# Interface edits in a minibinder against bacterial phosphopantothenoylcysteine decarboxylase/phosphopantothenate--cysteine ligase

The target was bacterial phosphopantothenoylcysteine decarboxylase/phosphopantothenate--cysteine ligase.

Target sequence: MNILFQLSGSIACYKACTVVSRLVQAGHTVQCVATESALKFIGAATLEGLSGRALLTETFAPGRWMEHIELNRWADISVLCPATANRLNKMASGVADDLLGNLWLTHDFAKPLFVAPAMNTRMWTHPVTQESVQKLESLGVTILRPDAGNLACGDVGEGRLMEPDAILRAILA

Starting binder sequence: SFLEEARDVLLEARARGEMDEELEDILAYLSGMVEDMPTFTPREIELFEETVDELFEELAKRSPFIRRKWRRRARRWRRRR

Computed backbone of the complex, before any changes:
């Protein structure tokens, strides 16, 4: 399958890299798209090494919406992992100020989109975050809900990115 | 391991007051990575080590503490690979 794999910046980015690695090992074609904030944690060369393809970042000129449509047409499945609270809220409100936002606004709703949130517990449980999640679900987006457990910041609670094996099972089901 | 050594450099930086908000985020990132390391394939470990090496090369440009503590470890690791 052709998988459009989108990464936003989170301390959970290494888990998303594990998902990419295992999708490629299973014989899928994975096109990675990363925000500048994701590149703070994972180098472009690492994502290219995992996927075997050039990484796409915010390199499109303003008004180049045809490339967003072409990527969405190419994709059989779209994945956003990790998805930050900022990303979820932008999606729910229709803000498209970057490549990921433009991919969302040109999403082909005949095809599945999986979103795997990761954030601290206070952000996850915030009423605005939950409203955004519910709105995305009402639009047909599948939310891969975060796990409870020890967060890398030392907190305990819901907000930890779903484990890579569970993400793989969900998107390949 | 290389990933544990990277985390430990930042733990020492915290103990010495050499941290900022970005370094705290990176410490949290490395701590999660080290915790999950038993689940990684050998290929994933290799790629994560390359990412951490690149990350610390950038950090060394702006942190004298990281530059002193990391460069010999990084050179040793690069010779091994």
């Amino acid at each position: 399958m052709n998988i459009l794999f989108q990464l936003s910046g989170s301390i959970a980015c290494y888990k998303a890299c594990t998902v990419v690695s295992r999708l490629v090992q299973a014989g899928h074609t994975v096109q990675c798209v990363a925000t500048e904030s994701a590149l703070k944690f994972i180098g472009a060369a690492t994502l290219e090494g995992l996927s075997g393809r050039a990484l796409l970042t915010e390199t499109f000129a303003p008004g180049r919406w045809m490339e967003h449509i072409e990527l969405n047409r190419w994709a059989d499945i779209s994945v956003l992992c990790p998805a930050t609270a900022n990303r979820l809220n932008k999606m729910a409100s229709g803000v498209a100020d970057d490549l990921l936002g433009n991919l969302w606004l040109t999403h082909d709703f005949a095809k599945p989109l999986f979103v795997a949130p990761a954030m601290n517990t206070r952000m996850w449980t915030h009423p605005v975050t939950q409203e955004s999640v519910q709105k995305l679900e009402s639009l047909g987006v599948t939310i891969l809900r975060p796990d409870a457990g020890n967060l890398a910041c030392g907190d305990v609670g819901e907000g930890r990115l779903m484990e890579p094996d569970a993400i793989l099972r969900a998107i390949l089901a | 391991s290389f990933l544990e050594e990277a985390r430990d450099v930042l733990l020492e930086a915290r103990a010495r007051g050499e941290m900022d908000e970005e370094l705290e985020d990176i410490l949290a990132y490395l701590s999660g990575m080290v915790e999950d390391m038993p689940t990684f394939t050998p290929r994933e470990i290799e790629l994560f080590e390359e990412t951490v090496d690149e990350l610390f090369e950038e950090l060394a440009k702006r942190s004298p503490f990281i530059r002193r503590k990391w460069r010999r470890r990084a050179r040793r690791w690069r010779r091994r690979r």

All structures and outcomes described here were computed, and none was measured experimentally.

## The binder helices across the target's hydrophobic surface

In step 1, Tyr29→Met + Gly32→Val + Glu54→Thr made a better predicted binder than the starting design. On binder helix 2, Met29 kept the tyrosine's packing against target Ile11, Tyr14 and Phe41, though not its hydrogen bond to the Phe41 backbone. Val32 exchanged a backbone hydrogen bond to target Tyr14 for contact with target Ala152, while position 54 on helix 3 stayed peripheral. All three edits were carried forward, and this design became the incumbent.

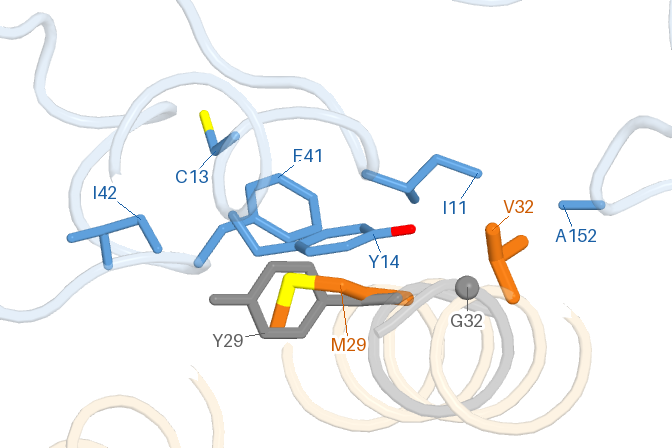
Tyr29→Met and Gly32→Val near target Ile11, Tyr14, Phe41 and Ala152, with old side chains gray, new ones orange and target residues blue. Throughout, dashed lines are the polar contacts of just the one model drawn; only those that persist from model to model count as bonds in the text.

When step 2 restored two starting residues, Met29→Tyr + Thr54→Glu, predicted affinity fell. Tyr29 regained its hydrogen bond to the backbone of target Phe41, and Glu54 bonded to target Ala44, Ala45 and Thr46, although binder Thr51 lost its packing against Thr46. With so much gained, the contacts did not readily explain the decline.

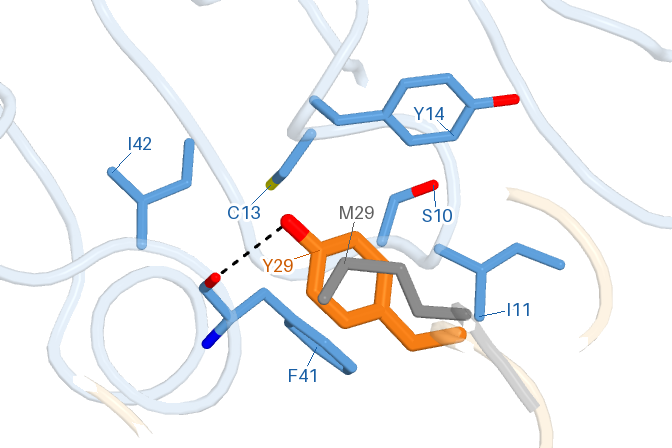
Met29→Tyr beside target Ile11, Tyr14 and Phe41.

With Glu44→Val + Leu47→Ile introduced in step 3, modelled binding weakened sharply. On helix 3, Glu44 had hydrogen-bonded to target Thr18, and Leu47 had rested against target Cys17 and Leu50. The variant could not be placed reliably. Two β-branched residues may have strained the helix, but their effects were not separated.

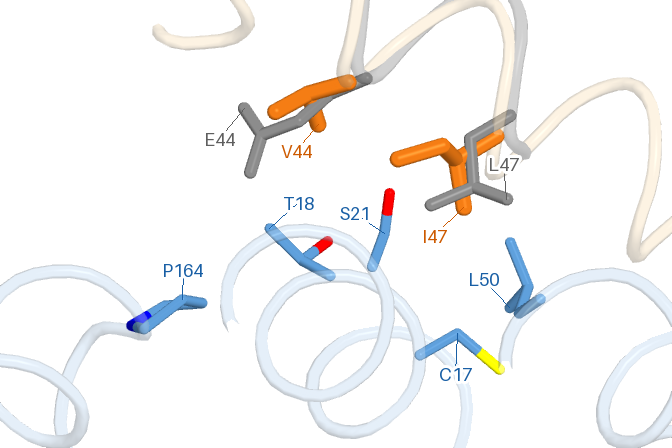
Glu44→Val and Leu47→Ile with target Cys17, Thr18, Ser21 and Leu50.

Step 4, Ile26→Gly + Glu35→Pro + Leu55→Phe, left predicted affinity greatly diminished versus the incumbent. Gly26 lost a marginal contact with target Lys40 and Phe41, and Pro35 lost the hydrogen bond to target Asn150. Phe55 on helix 3 kept contact with Phe41 and added Lys40. Glycine and proline both tend to destabilize helices, so damage to helix 2 plausibly outweighed that gain.

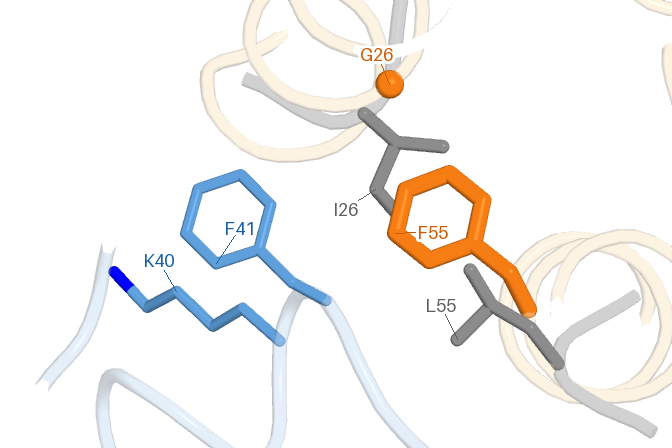
Leu55→Phe and Ile26→Gly with target Lys40 and Phe41.

Relative to the incumbent, Met29→Leu + Arg43→Asp in step 5 made a far poorer predicted binder. Met29 had lain against target Ile11, Tyr14 and Phe41, and Arg43 on helix 3 against target Gln25. No dependable pose emerged to show whether the branched leucine or the charge reversal mattered more.

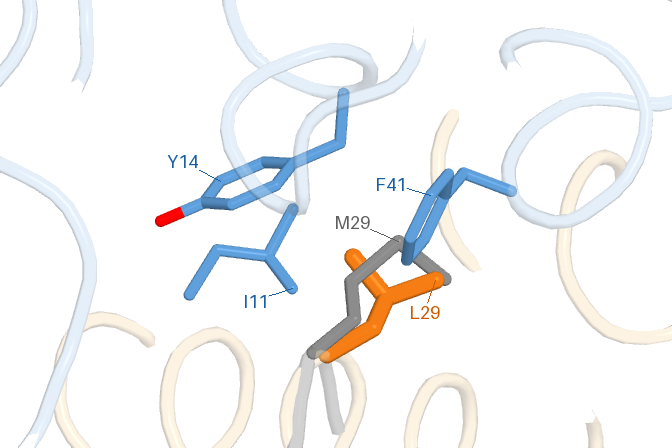
Met29→Leu with target Ile11, Tyr14 and Phe41.

When step 6 made the edit Met29→Tyr alone, computed affinity fell steeply. The binder shifted, and Tyr29 touched target Ile11 and Tyr14 but not Phe41. Binder Asp25 also left Phe41, and binder Asp36 lost its salt bridge to target Arg160. Flexible methionine apparently fitted this patch better than a rigid ring, and the milder loss in step 2 suggested that Glu54 had partly compensated.

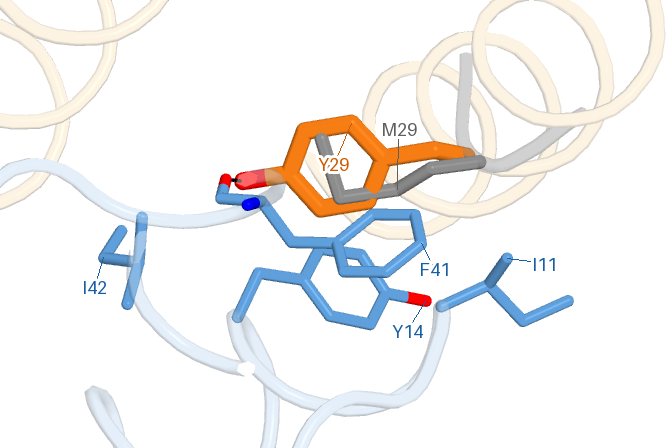
Met29→Tyr among target Ile11, Tyr14, Phe41 and Ile42.

## Around target Tyr14 and Thr18

Once Asp36→Gln + Arg43→His was introduced in step 7, predicted binding weakened greatly. Asp36 on helix 2 had formed salt bridges with target Lys15 and Arg160, which neutral glutamine could not reproduce. However, Arg43 had also contacted target Gln25, and without a trustworthy pose the cause stayed unresolved.

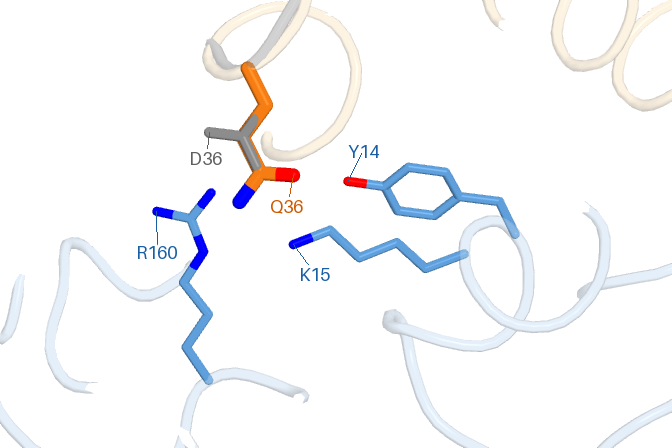
Asp36→Gln, laid onto the earlier design's pose, with target Tyr14, Lys15 and Arg160.

For Phe48→Trp in step 8, expected affinity was much diminished. This helix 3 position still packed against target Tyr14, and the indole added a hydrogen bond to its backbone. Binder Glu44 traded its bond to target Thr18 for a salt bridge with target Arg22. The contacts gave no clear reason for the loss, though the larger ring may have fitted poorly.

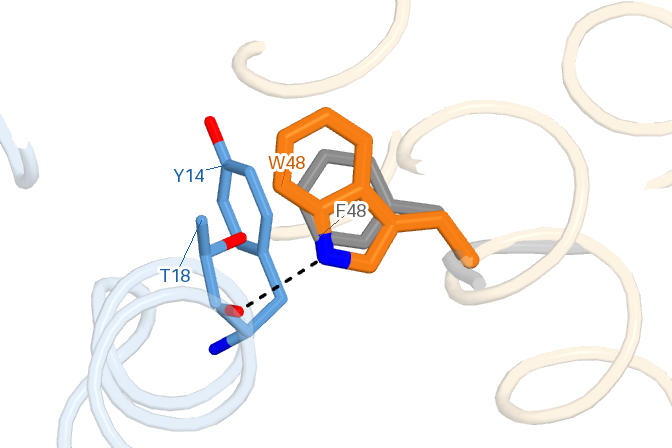
Phe48→Trp beside target Tyr14 and Thr18.

Compared with the incumbent, Met33→His + Glu35→Asp + Phe48→Trp in step 9 gave a much poorer predicted binder. In a different pose, positions 33 (helix 2) and 48 both left target Tyr14, with His33 bonding to target Thr18 and Trp48 meeting target Cys17. Asp35 no longer reached target Asn150. The result was consistent with a need for nonpolar cover over Tyr14.

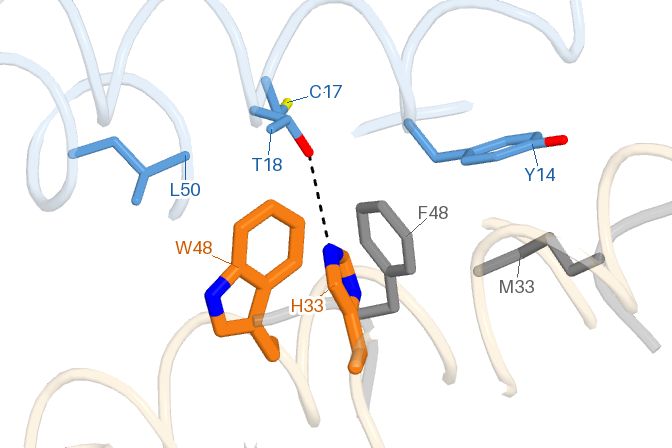
Phe48→Trp and Met33→His with target Tyr14, Cys17, Thr18 and Leu50.

When Asp36→Leu + Glu44→Asp went into the binder in step 10, modelled affinity dropped heavily. The edits removed the charge that had paired with target Lys15 and Arg160 and shortened the side chain that had reached target Thr18. Either could have contributed, and the variant's placement was uncertain.

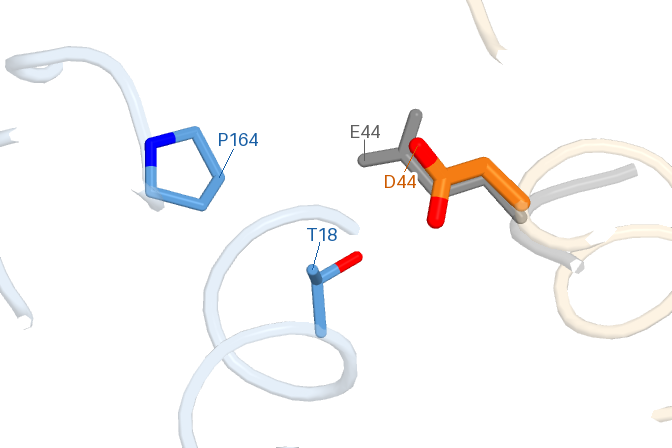
Glu44→Asp, superimposed on the earlier design's pose, with target Thr18 and Pro164.

## The contact face of binder helix 3

With Thr51→Asn introduced in step 11, predicted binding improved. Thr51 had simply packed against target Thr46. Asn51 hydrogen-bonded to that residue and to the backbone of target Phe41 and Gly43, while packing against Ile42 and Thr46. An amide both donates and accepts hydrogen bonds, which probably suited this stretch of backbone. The pose shifted, bringing binder Ala28 onto target Ile11 and binder Val32 and Asp36 onto target Tyr14, from which Met29 withdrew. This design became the incumbent.

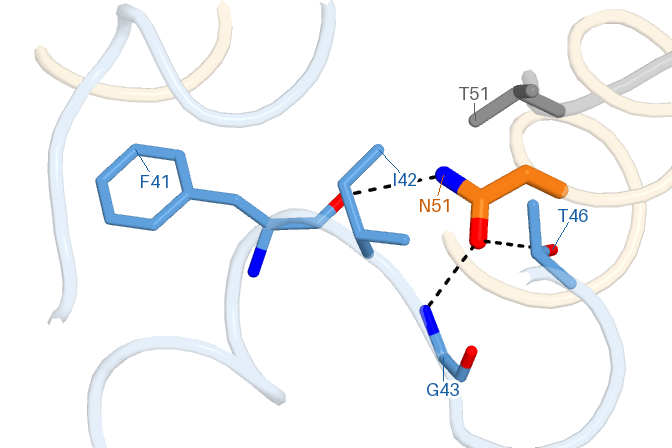
Thr51→Asn with target Phe41, Ile42, Gly43 and Thr46.

For Glu44→Leu in step 12, predicted affinity was roughly retained. In the new incumbent, Glu44 had a hydrogen bond to target Ser21 and a salt bridge to target Arg22, whereas Leu44 leaned on target Thr18. Packing seemed able to replace those polar contacts, but without a gain Glu44 was kept.

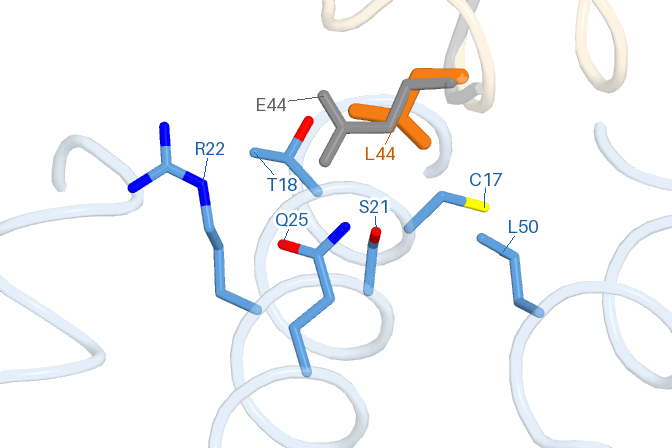
Glu44→Leu near target Thr18, Ser21 and Arg22.

Relative to the incumbent, Leu47→Asp + Arg62→Asp in step 13 made a far poorer modelled binder. Leu47 had packed against target Gly49 and Leu50, but Asp47 only grazed Leu50, and the pose moved. A carboxylate at this nonpolar site was the likelier cause, since position 62, farther along helix 3, had no stable target contact before or after.

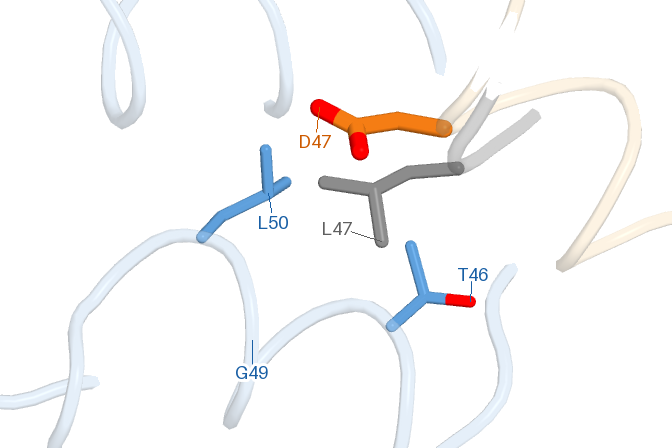
Leu47→Asp with target Thr46, Gly49 and Leu50.

When step 14 brought in Val32→Gly + Leu47→His, predicted affinity rose. Gly32 gave up valine's packing against target Tyr14 but kept the backbone hydrogen bond, and His47 preserved contact with target Gly49 and Leu50. The contacts did not explain the gain or assign it to either edit. Both entered the incumbent.

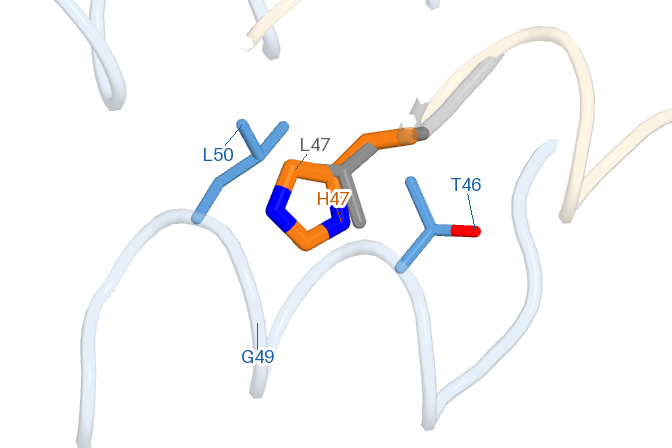
Leu47→His with target Thr46, Gly49 and Leu50.

After Arg43→Lys was introduced in step 15, computed binding stayed about the same. Arg43 had hydrogen-bonded to the backbone of target Gly49, which lysine only brushed, so that bond probably contributed little. Arg43 was kept.

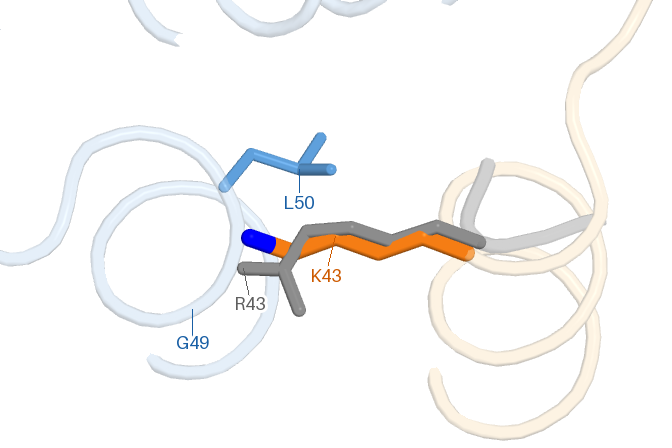
Arg43→Lys beside target Gly49 and Leu50.

## From target Ile11 to Leu50

Step 16, Ala28→Val + Glu35→Pro + Phe48→Met, left predicted affinity far below the incumbent's. Val28 on helix 2 still met target Ile11, Pro35 lost a glancing contact with target Arg160, and Met48 kept target Tyr14 but lost Cys17. As the pose shifted, binder Gly32 lost its hydrogen bond to Tyr14 and Asp36 its packing there. Proline may have distorted helix 2, although neither this step nor step 4 isolated it.

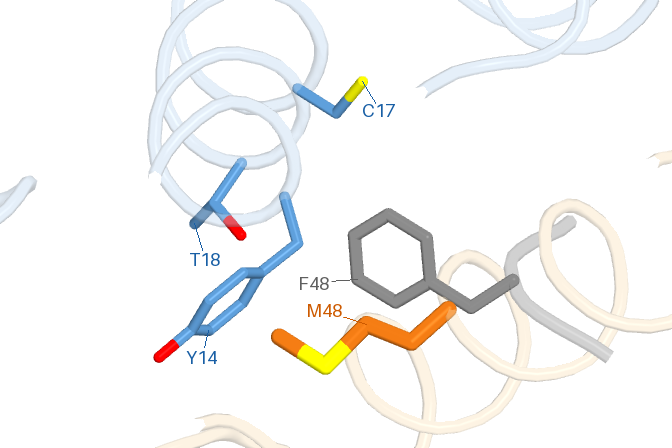
Phe48→Met with target Tyr14, Cys17 and Thr18.

Against the incumbent, Met29→Tyr + Asp36→Asn + Glu44→Asp in step 17 produced a much poorer predicted binder. Met29 had engaged target Ile11 and Phe41, Asp36 target Tyr14, and Glu44 target Ser21 and Arg22. No reliable pose resulted. The loss echoed steps 6, 7 and 10 but could not be traced to one edit.

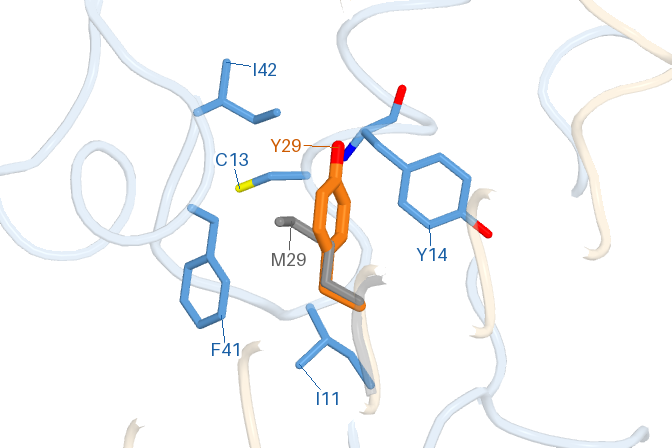
Met29→Tyr, laid onto the earlier design's pose, with target Ile11, Tyr14 and Phe41.

When Ala28→Asp + His47→Phe went into the binder in step 18, predicted affinity held. Asp28 still rested on target Ile11, and Phe47 on target Gly49 and Leu50, suggesting that position 47 accepted either ring. Binder Asp36 no longer sat near the like charge of target Glu163, yet no net benefit appeared, and the incumbent stood.

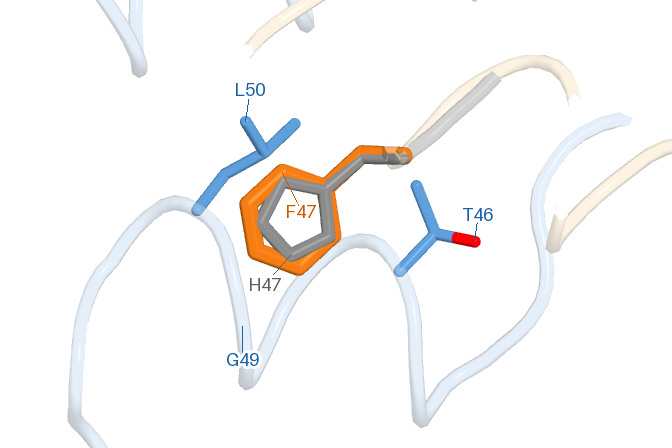
His47→Phe with target Thr46, Gly49 and Leu50.

## The interface as a whole

The best design came from step 14 and was predicted to bind far better than the start. It carried Tyr29→Met + Leu47→His + Thr51→Asn + Glu54→Thr, with position 32 back at glycine.

Final binder sequence: SFLEEARDVLLEARARGEMDEELEDILAMLSGMVEDMPTFTPREIEHFEENVDTLFEELAKRSPFIRRKWRRRARRWRRRR

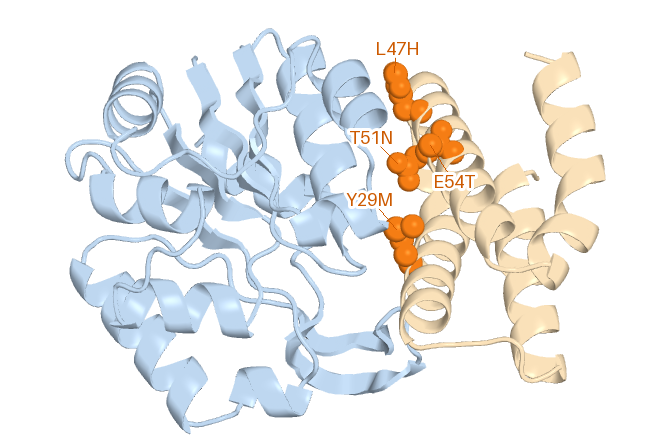
The final complex, with the target pale blue, the binder pale orange and side chains that differ from the start as orange spheres.

The predictions favored closely fitted nonpolar packing: flexible Met29 against target Ile11 and Phe41, and binder Met33, Phe40 and Phe48 around target Tyr14, supported by hydrogen bonds from binder Asp36 and the Gly32 backbone. They also favored asparagine at binder position 51, bonding to target Thr46 and the backbone of Phe41 and Gly43, the only gain traced to a single edit. Position 47 suited a sizable neutral side chain against target Gly49 and Leu50, while binder Lys43 and Leu44 were tolerated.

The predictions most directly disfavored tyrosine at binder position 29 and tryptophan at 48, even where these added hydrogen bonds. On the weaker evidence of combined edits, they also argued against proline in helix 2, replacement of Asp36, and aspartate at positions 44 or 47.